A nanobody against a DUF4180 domain-containing protein

The site on this DUF4180 domain-containing protein from Alphaproteobacteria poses a problem of mixed chemistry. Its helices and loops place isoleucines and tyrosines beside charged and polar side chains, so a binder has to cover nonpolar surface while compensating any polar group that it takes out of water. All structures and outcomes described here are computed, and none comes from an assay.

Target sequence: MKVVELPKSGPLLSTEADAIDVIGSLYGEDADWIAIPVERMASDVWQLKTRLAGLFVQKLLNYRLHPAFIGDLSAEIAASDALRDYVRECNRRRDVLFVPTRAELDALL

Starting nanobody (VHH, 118 residues): QVQLQESGGGLVQAGGSLRLSCAASAAVSSIQIMGWYRQAPGKERAAAAAATSGGGTNAADSVKGRFTISRDNAKNTVYLQMNSLKPEDTAVYYCAARTEDGLYDDYWGQGTQVTVSS

A model of the two together, with the target as the first chain:
């Protein structure tokens, strides 16, 4: 199980095209998981009505790359039952993970 | 289905340049990720460079700044421009395409030999 982690700084990610560029940036790494600091995502991704999160995540999964979002989304989760439910279901299925730290991700994998 | 055919390999002196081509049976713009791998004698196949349908490019650290990947959609062709070649770049170079849908494996060409003499 190989994990590649994106840096906390960089262009904000939101779209399917951004997901394709992430996948391309890992070419030859044979990564199974990509750890994405939550700060790398545009804030409107966590408003599920935008459909950005679902499309971004699904594009990665279609290329057999599993996203793990690293960091604190407690404020966003508190503001949205839909996001809370989405995060809970992702963590239950374990093909997409939301964890506070990289160490906690590594413990689950 | 995608069929890939490499060309442009050969013998070149160190410091020289080569341009590899990969002709695809499908329109290059419909393939979201294409790239080049290389396999040196006695070594495992390793990625050299990749391009995405969105225009993003990536190159392995060992070739960054020297190799450039590009696409010509009108000719169904992707290119690897290799500059400042070194003897350690000697390898068989393979074009590869990744397609969406977990039911498909990567597609590979037959390979083209690049030999860089000192």
């Amino acid at each position: 199980m190989k994990v590649v982690e994106l840096p906390k700084s960089g262009p904000l990610l939101s779209t399917e095209a951004d997901a394709i560029d992430v996948i391309g940036s890992l070419y030859g790494e044979d990564a199974d998981w990509i750890a994405i600091p939550v700060e790398r995502m545009a804030s409107d991704v966590w408003q599920l009505k935008t459909r950005l999160a679902g499309l971004f995540v699904q594009k990665l999964l279609n290329y057999r790359l599993h996203p793990a979002f690293i960091g604190d989304l407690s404020a966003e989760i508190a503001a949205s039952d839909a996001l809370r439910d989405y995060v809970r279901e992702c963590n239950r299925r374990r093909d997409v993970l939301f964890v506070p730290t990289r160490a906690e991700l590594d413990a689950l994998l | 289905q995608v069929q890939l055919q490499e060309s442009g390999g050969g013998l070149v002196q160190a410091g020289g340049s080569l341009r590899l081509s990969c002709a695809a049976s499908a329109a290059v713009s419909s393939i979201q990720i294409m790239g080049w791998y290389r396999q040196a004698p006695g070594k495992e196949r390793a990625a050299a460079a990749a391009a995405t349908s969105g225009g993003g490019t990536n190159a392995a650290d060992s070739v960054k700044g020297r190799f450039t990947i590009s696409r010509d959609n009108a000719k169904n062709t992707v290119y690897l421009q290799m500059n400042s070649l070194k003897p350690e770049d000697t390898a068989v170079y393979y074009c590869a395409a990744r397609t969406e849908d977990g039911l498909y494996d990567d597609y590979w060409g037959q390979g083209t030999q690049v030999t860089v003499s000192s």

Residues are numbered sequentially along each chain, without an antibody numbering scheme. In the starting model, binder I33, Y37, A47 and A50 gather around target Y27, while binder Q32, I33, R98 and E100 lie against target Y63. In CDR2, T52 and N58 reach the target helix that carries I20, D21 and S25. Each variant is made from the current lead, initially this design, and compared with it.

Variant 1. E100D is predicted to be neutral, and the starting design remains the lead. In CDR3, E100 forms a salt bridge with target K59, hydrogen-bonds to target N62 and rests against both residues and Y63. Aspartate, one methylene shorter, keeps the salt bridge and the packing with N62 and Y63, but gives up the hydrogen bond and the packing with K59. The retained charge pair may explain why little changes.

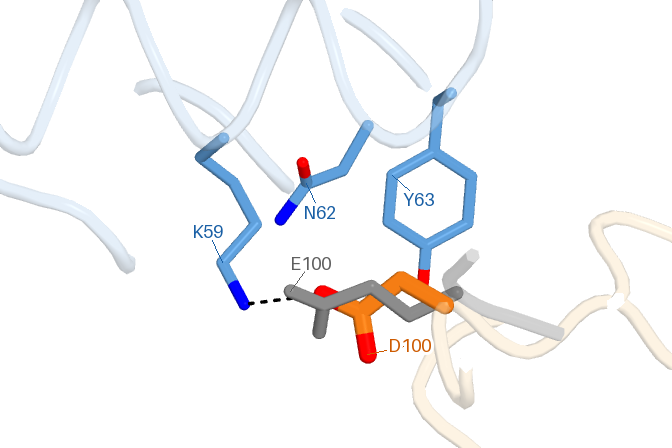
The E100D swap beside target K59, N62 and Y63, with the old side chain in gray, the new one in orange and target residues in blue. Throughout, dashed lines are the polar contacts of just the one model drawn; the text follows the consensus of the predictions, so the two can differ.

Variant 2. I33F/L103D brings a large predicted loss and is discarded. In the lead, I33 of CDR1 fits against target I23, Y27 and Y63, whereas L103 of CDR3 only grazes target R64. The variant cannot be placed reliably on the target, so its contacts are unknown. A phenyl ring may be too bulky for the space that isoleucine fills, but the added charge at 103 could also contribute.

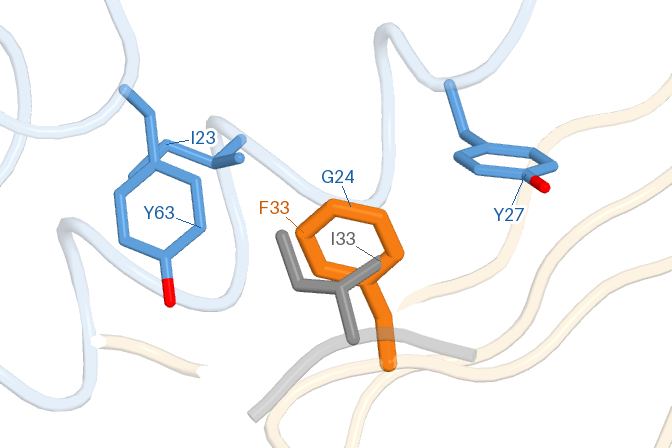
The I33F swap with target I23, G24, Y27 and Y63.

Variant 3. Q32I/R98I is strongly disfavored by the calculation and is not kept. Q32 in CDR1 lies against target I20 and Y63 and hydrogen-bonds to the latter, while R98 in CDR3 contacts the same tyrosine and bonds to its backbone. No dependable binding geometry emerges for the variant. Isoleucine side chains cannot form hydrogen bonds, which suggests that polar partners around Y63 matter, although the swaps cannot be judged separately.

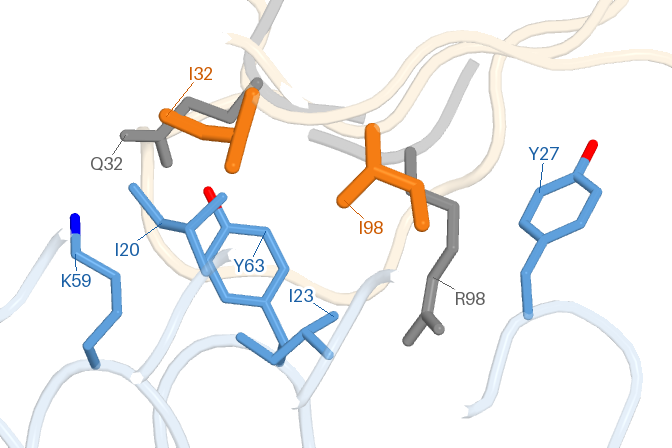
The Q32I/R98I swaps with target I20, I23, Y27, K59 and Y63.

Variant 4. E100D/D106E is expected to be a stronger binder and becomes the current lead. D100 preserves the salt bridge to target K59, the packing with N62 and Y63 and, this time, the hydrogen bond to N62. Elsewhere, the backbone of binder W36 gains a hydrogen bond to target Y27, binder R98 settles against Y27, and binder Y104 meets target N62. Because E100D alone is neutral, the gain appears to need D106E, at least in this pairing. Neither residue at CDR3 position 106 makes a lasting target contact, so its effect may be indirect, perhaps through loop shape.

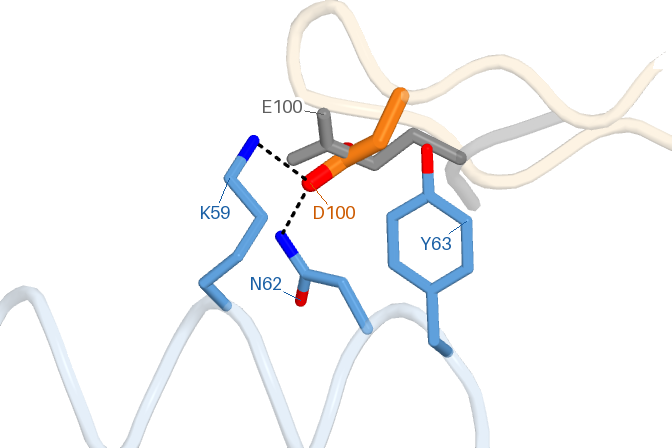
The E100D swap with target K59, N62 and Y63.

Variant 5. Y104S is predicted to be deleterious, so the tyrosine stays. Its ring in CDR3 lies across target N62, Y63 and R64, whereas serine offers only a hydrogen bond to R64. The backbone of binder L103 also bonds to R64, but binder W36 and R98 lose their contacts with target Y27. The new polar contacts apparently do not repay the loss of broad aromatic packing.

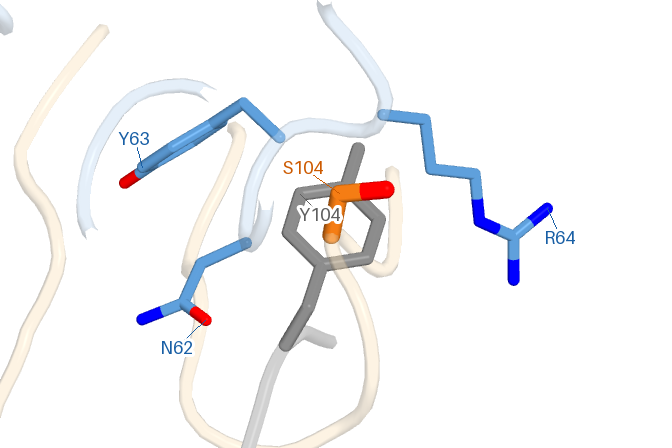
The Y104S swap with target N62, Y63 and R64.

Variant 6. G35F/T99Y is expected to be a much weaker binder and is set aside. In CDR1, phenylalanine reaches target Y27, which G35 scarcely meets, while CDR3 position 99 stays at the fringe of target Y63. Binder L103 and Y104 gain hydrogen bonds in the region of target N62 and R64, yet binder I33 and R98 come away from Y27 and D100 loses its bond to N62. The added bulk may displace existing partners of Y27, although neither swap is tested alone.

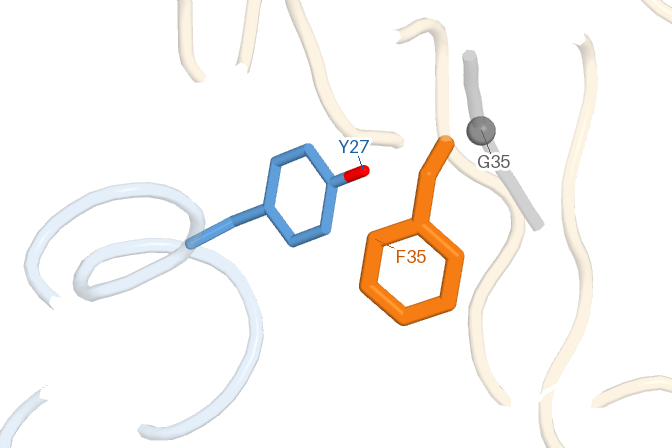
The G35F swap with target Y27.

Variant 7. Q32D gives a predicted gain and is carried forward. Like glutamine, aspartate sits against target I20 and Y63 and hydrogen-bonds to Y63, but it adds a salt bridge with target K59. That lysine now pairs with both D32 and D100 of the binder. The extra charge pairing plausibly outweighs the contacts that lapse, those of binder I33, W36 and Y104 with target Y63, Y27 and N62, respectively.

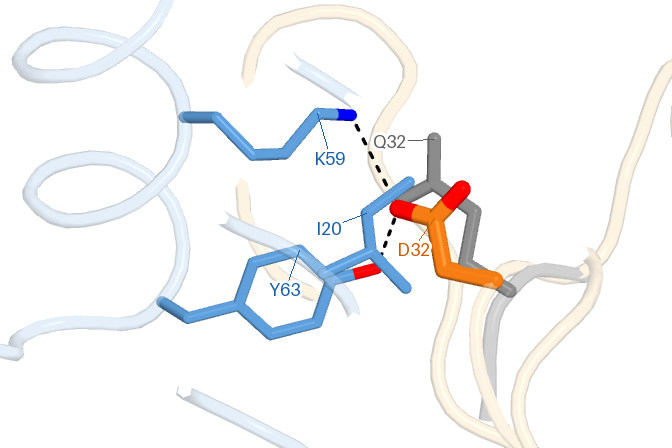
The Q32D swap with target I20, K59 and Y63.

Variant 8. G54N/L103G is favored by the calculation, and both swaps enter the current lead. G54 in CDR2 has no persistent contact, whereas asparagine lies against target A17 and hydrogen-bonds to its backbone. Position 103 only brushes target N62, as either leucine or glycine. The extension of the interface to A17 is the visible change, but glycine could also help by letting CDR3 adopt other backbone angles, so the gain belongs to the pair.

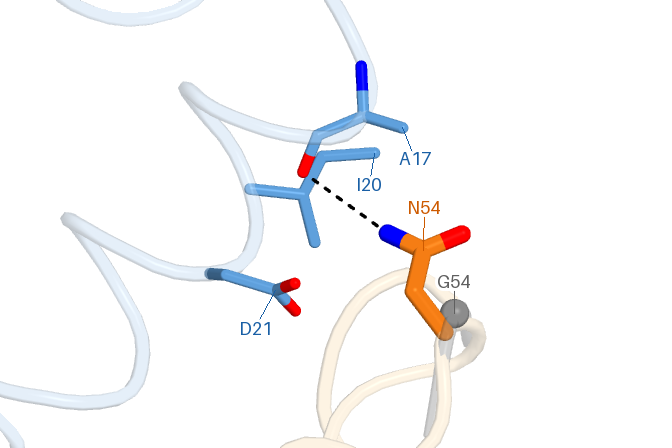
The G54N swap with target A17, I20 and D21.

Variant 9. D32Y/G56N is predicted to be strongly deleterious, leaving the lead unchanged. Tyrosine still covers target I20 and Y63 but forms neither the salt bridge to K59 nor the hydrogen bond to Y63. In CDR2, N56 touches and bonds to target D21, which glycine hardly reaches, and N54 engages D21 too. However, binder N58 leaves target S25, and backbone hydrogen bonds from binder D100 to target Y63 and from binder Y104 to target N62 disappear. Removal of the acid is a plausible cause, though a cost from G56N cannot be excluded.

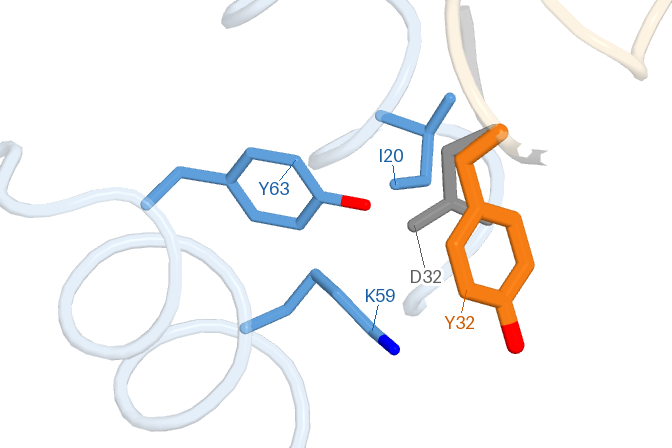
The D32Y swap with target I20, K59 and Y63.

Variant 10. N54I leads to a predicted loss and is dropped. Isoleucine keeps contact with target A17 and also meets D21, but it has no amide with which to bond to the A17 backbone. This single swap suggests that the hydrogen bond is worth more here than additional nonpolar contact.

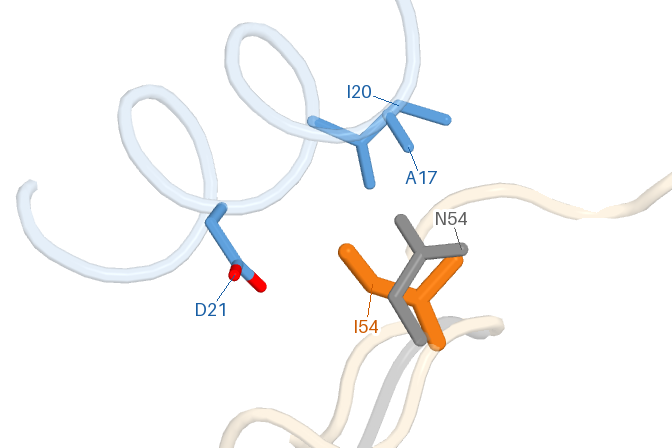
The N54I swap with target A17, I20 and D21.

Variant 11. With N54M/A96W, the nanobody is expected to be a far weaker binder, and neither swap is retained. Methionine lies along target A17 and I20 without the backbone hydrogen bond. At the base of CDR3, tryptophan makes only the glancing contact with target Y27 that alanine does. Binder I33 shifts from target Y27 to G24, binder N58 bonds to the G24 backbone, and binder R98 also loses Y27. The missing bond to A17 and the disturbed packing around Y27 may both contribute.

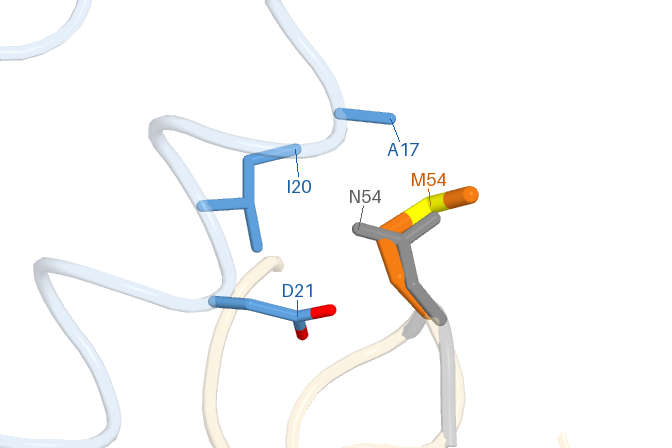
The N54M swap with target A17, I20 and D21.

Variant 12. D32V causes a large predicted loss and is rejected. The model yields no trustworthy complex from which to read new contacts. Valine is nonpolar and branched close to the backbone, and it cannot reproduce the aspartate's salt bridge to target K59 or hydrogen bond to target Y63. Their absence probably contributes to the result.

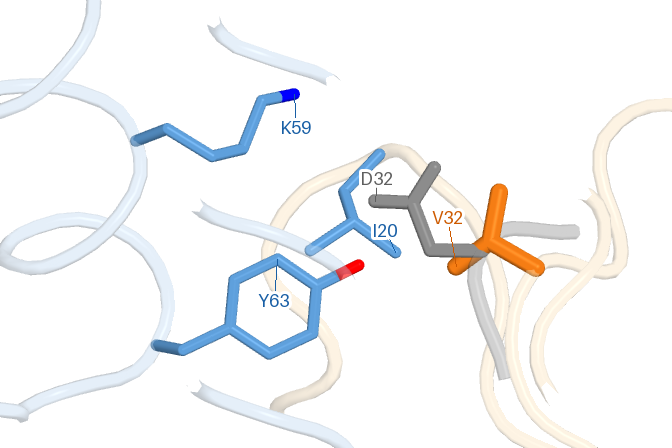
The D32V swap with target I20, K59 and Y63.

Variant 13. D32K is disfavored by the calculation, and the lead keeps its aspartate. Lysine maintains packing with target I20 and Y63 but forfeits the salt bridge and hydrogen bond, and it brings a like charge near target K59. The binder D100 backbone also loses its bond to Y63. New contacts of binder I33 with Y63 and binder N54 with target D21 may soften the penalty, although they do not clearly explain why charge reversal costs less than valine.

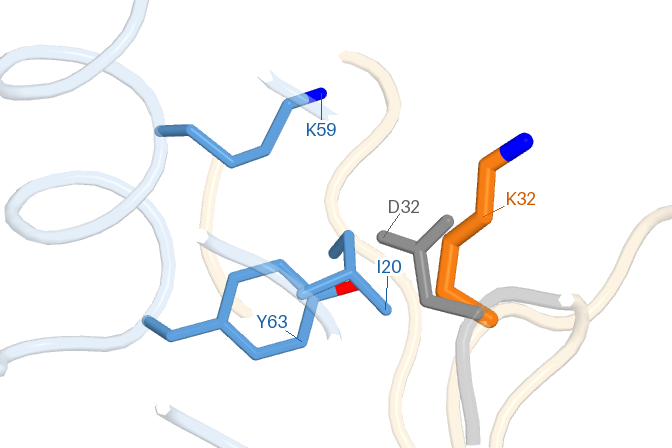
The D32K swap with target I20, K59 and Y63.

Variant 14. Y104W leaves predicted binding about the same and is not adopted. Tryptophan preserves the backbone-to-backbone hydrogen bond with target N62 and the packing against Y63 and R64. It also leans on N62, and binder N54 picks up contact with target D21, without evident benefit. Together with the serine result, this suggests that a large aromatic ring is useful here and that either ring serves.

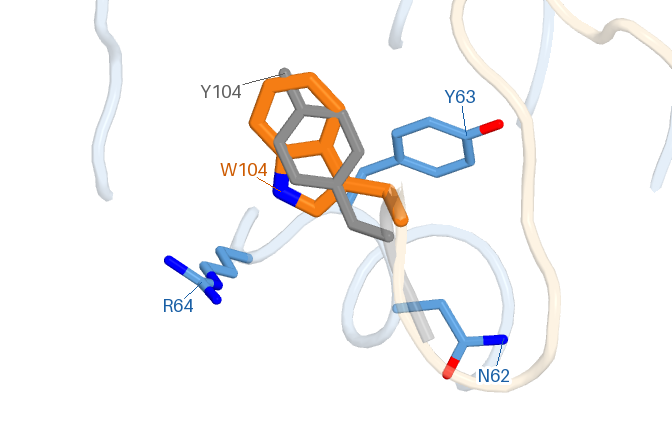
The Y104W swap with target N62, Y63 and R64.

Variant 15. D32Q, a return to the starting residue, is predicted to be highly deleterious and is not carried forward. Glutamine still contacts target I20 and Y63 and hydrogen-bonds to Y63, but its link to K59 is a hydrogen bond instead of a salt bridge. Binder I33 regains Y63 and binder N58 bonds to the backbone of target S25, while binder Y104 loses its backbone bond with target N62. Since the local contacts are otherwise so similar, the negative charge itself appears to matter.

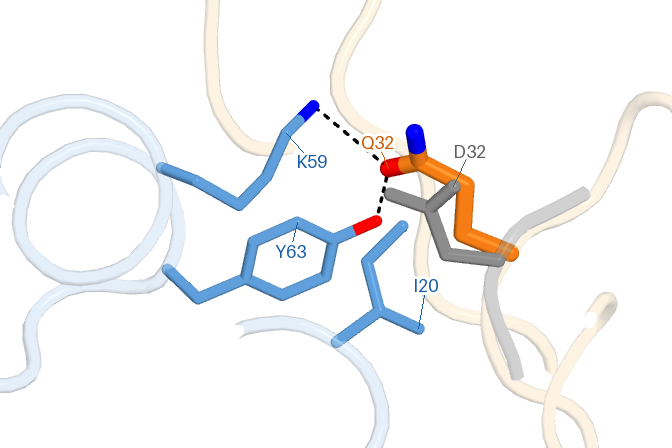
The D32Q swap with target I20, K59 and Y63.

Variant 16. For D32Q/N54G the predicted loss is large, and the current lead stands. Glutamine retains its contacts with target I20 and Y63 but does not engage K59, and glycine releases target A17. The backbone hydrogen bonds of binder D100 and Y104 to target Y63 and N62 are also lost. Because D32Q alone is already very costly, the separate effect of N54G remains unresolved.

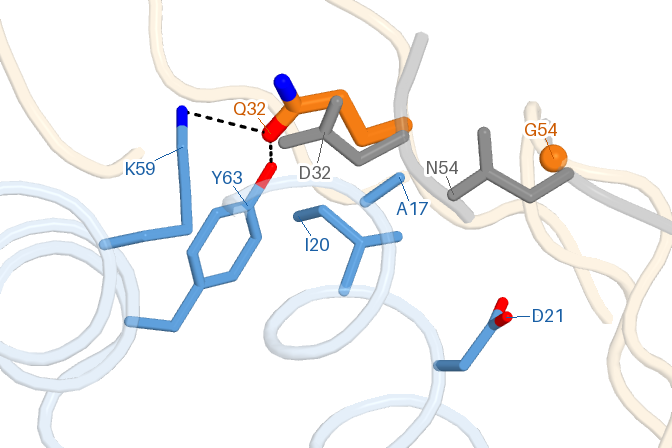
The D32Q/N54G swaps with target A17, I20, D21, K59 and Y63.

Variant 17. N58I/Y104R is expected to be a weaker binder and is not kept. In CDR2, isoleucine contacts target G24 where asparagine meets S25. Arginine stays against target R64, forms salt bridges with the target's own D30 and D32, and bonds to the backbone of target A31, but it lacks the tyrosine's packing with Y63 and backbone bond with N62. Binder R98 trades contact with target Y27 for a bond to the Y63 backbone. The new charge pairs seem insufficient to offset these losses, though either swap could be responsible.

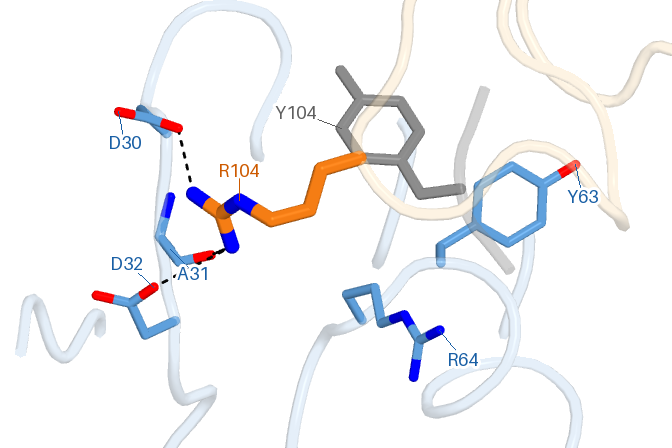
The Y104R swap, with the old binder laid onto the new pose, beside target D30, A31, D32, Y63 and R64.

The best design overall is variant 8, which carries Q32D/G54N/E100D/L103G/D106E relative to the start. It is expected to be a much stronger binder than the starting nanobody, and its interface is modelled with confidence.

Final sequence: QVQLQESGGGLVQAGGSLRLSCAASAAVSSIDIMGWYRQAPGKERAAAAAATSNGGTNAADSVKGRFTISRDNAKNTVYLQMNSLKPEDTAVYYCAARTDDGGYDEYWGQGTQVTVSS

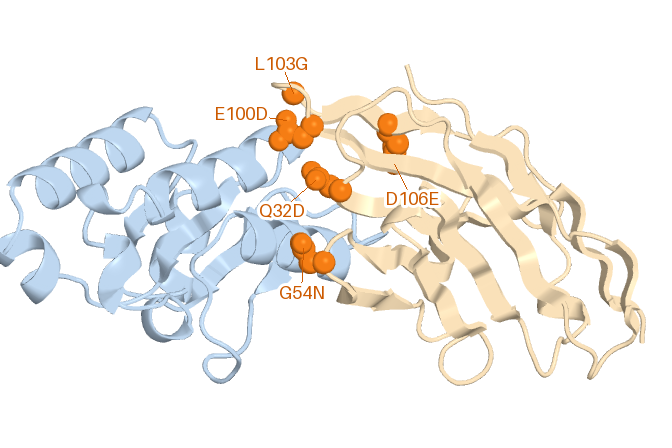
The whole final complex, with the target in pale blue, the binder in pale orange and the side chains that differ from the start as orange spheres.

For this target, the predictions favor acidic binder residues around target K59. The clearest preference is for aspartate at binder position 32, where it combines a salt bridge with a hydrogen bond to target Y63 and packing against I20 and Y63. Glutamine, valine and lysine are each disfavored there. Position 100 supplies a salt bridge as either glutamate or aspartate, and aspartate is favored when accompanied by E106, which lies outside the contact surface.

The calculations also favor an aromatic side chain, tyrosine or tryptophan, at binder position 104 against target Y63 and R64. At position 54 they prefer asparagine, which bonds to the backbone of target A17, over a nonpolar replacement. Binder I33, Y37, A47, A50 and R98 carry the modelled packing around target Y27, while binder T52 and N58 hold the adjoining helix, although none of these is varied alone.

The predictions argue against removing the charge at binder position 32 or reducing the ring at 104 to serine. They also caution against large aromatics at 33, 35 or 96 near target Y27, with less certainty because each appears alongside another swap. Several disfavored variants gain hydrogen bonds or salt bridges elsewhere, so new contacts appear to be poor compensation for disturbing those around target Y27, K59 and Y63.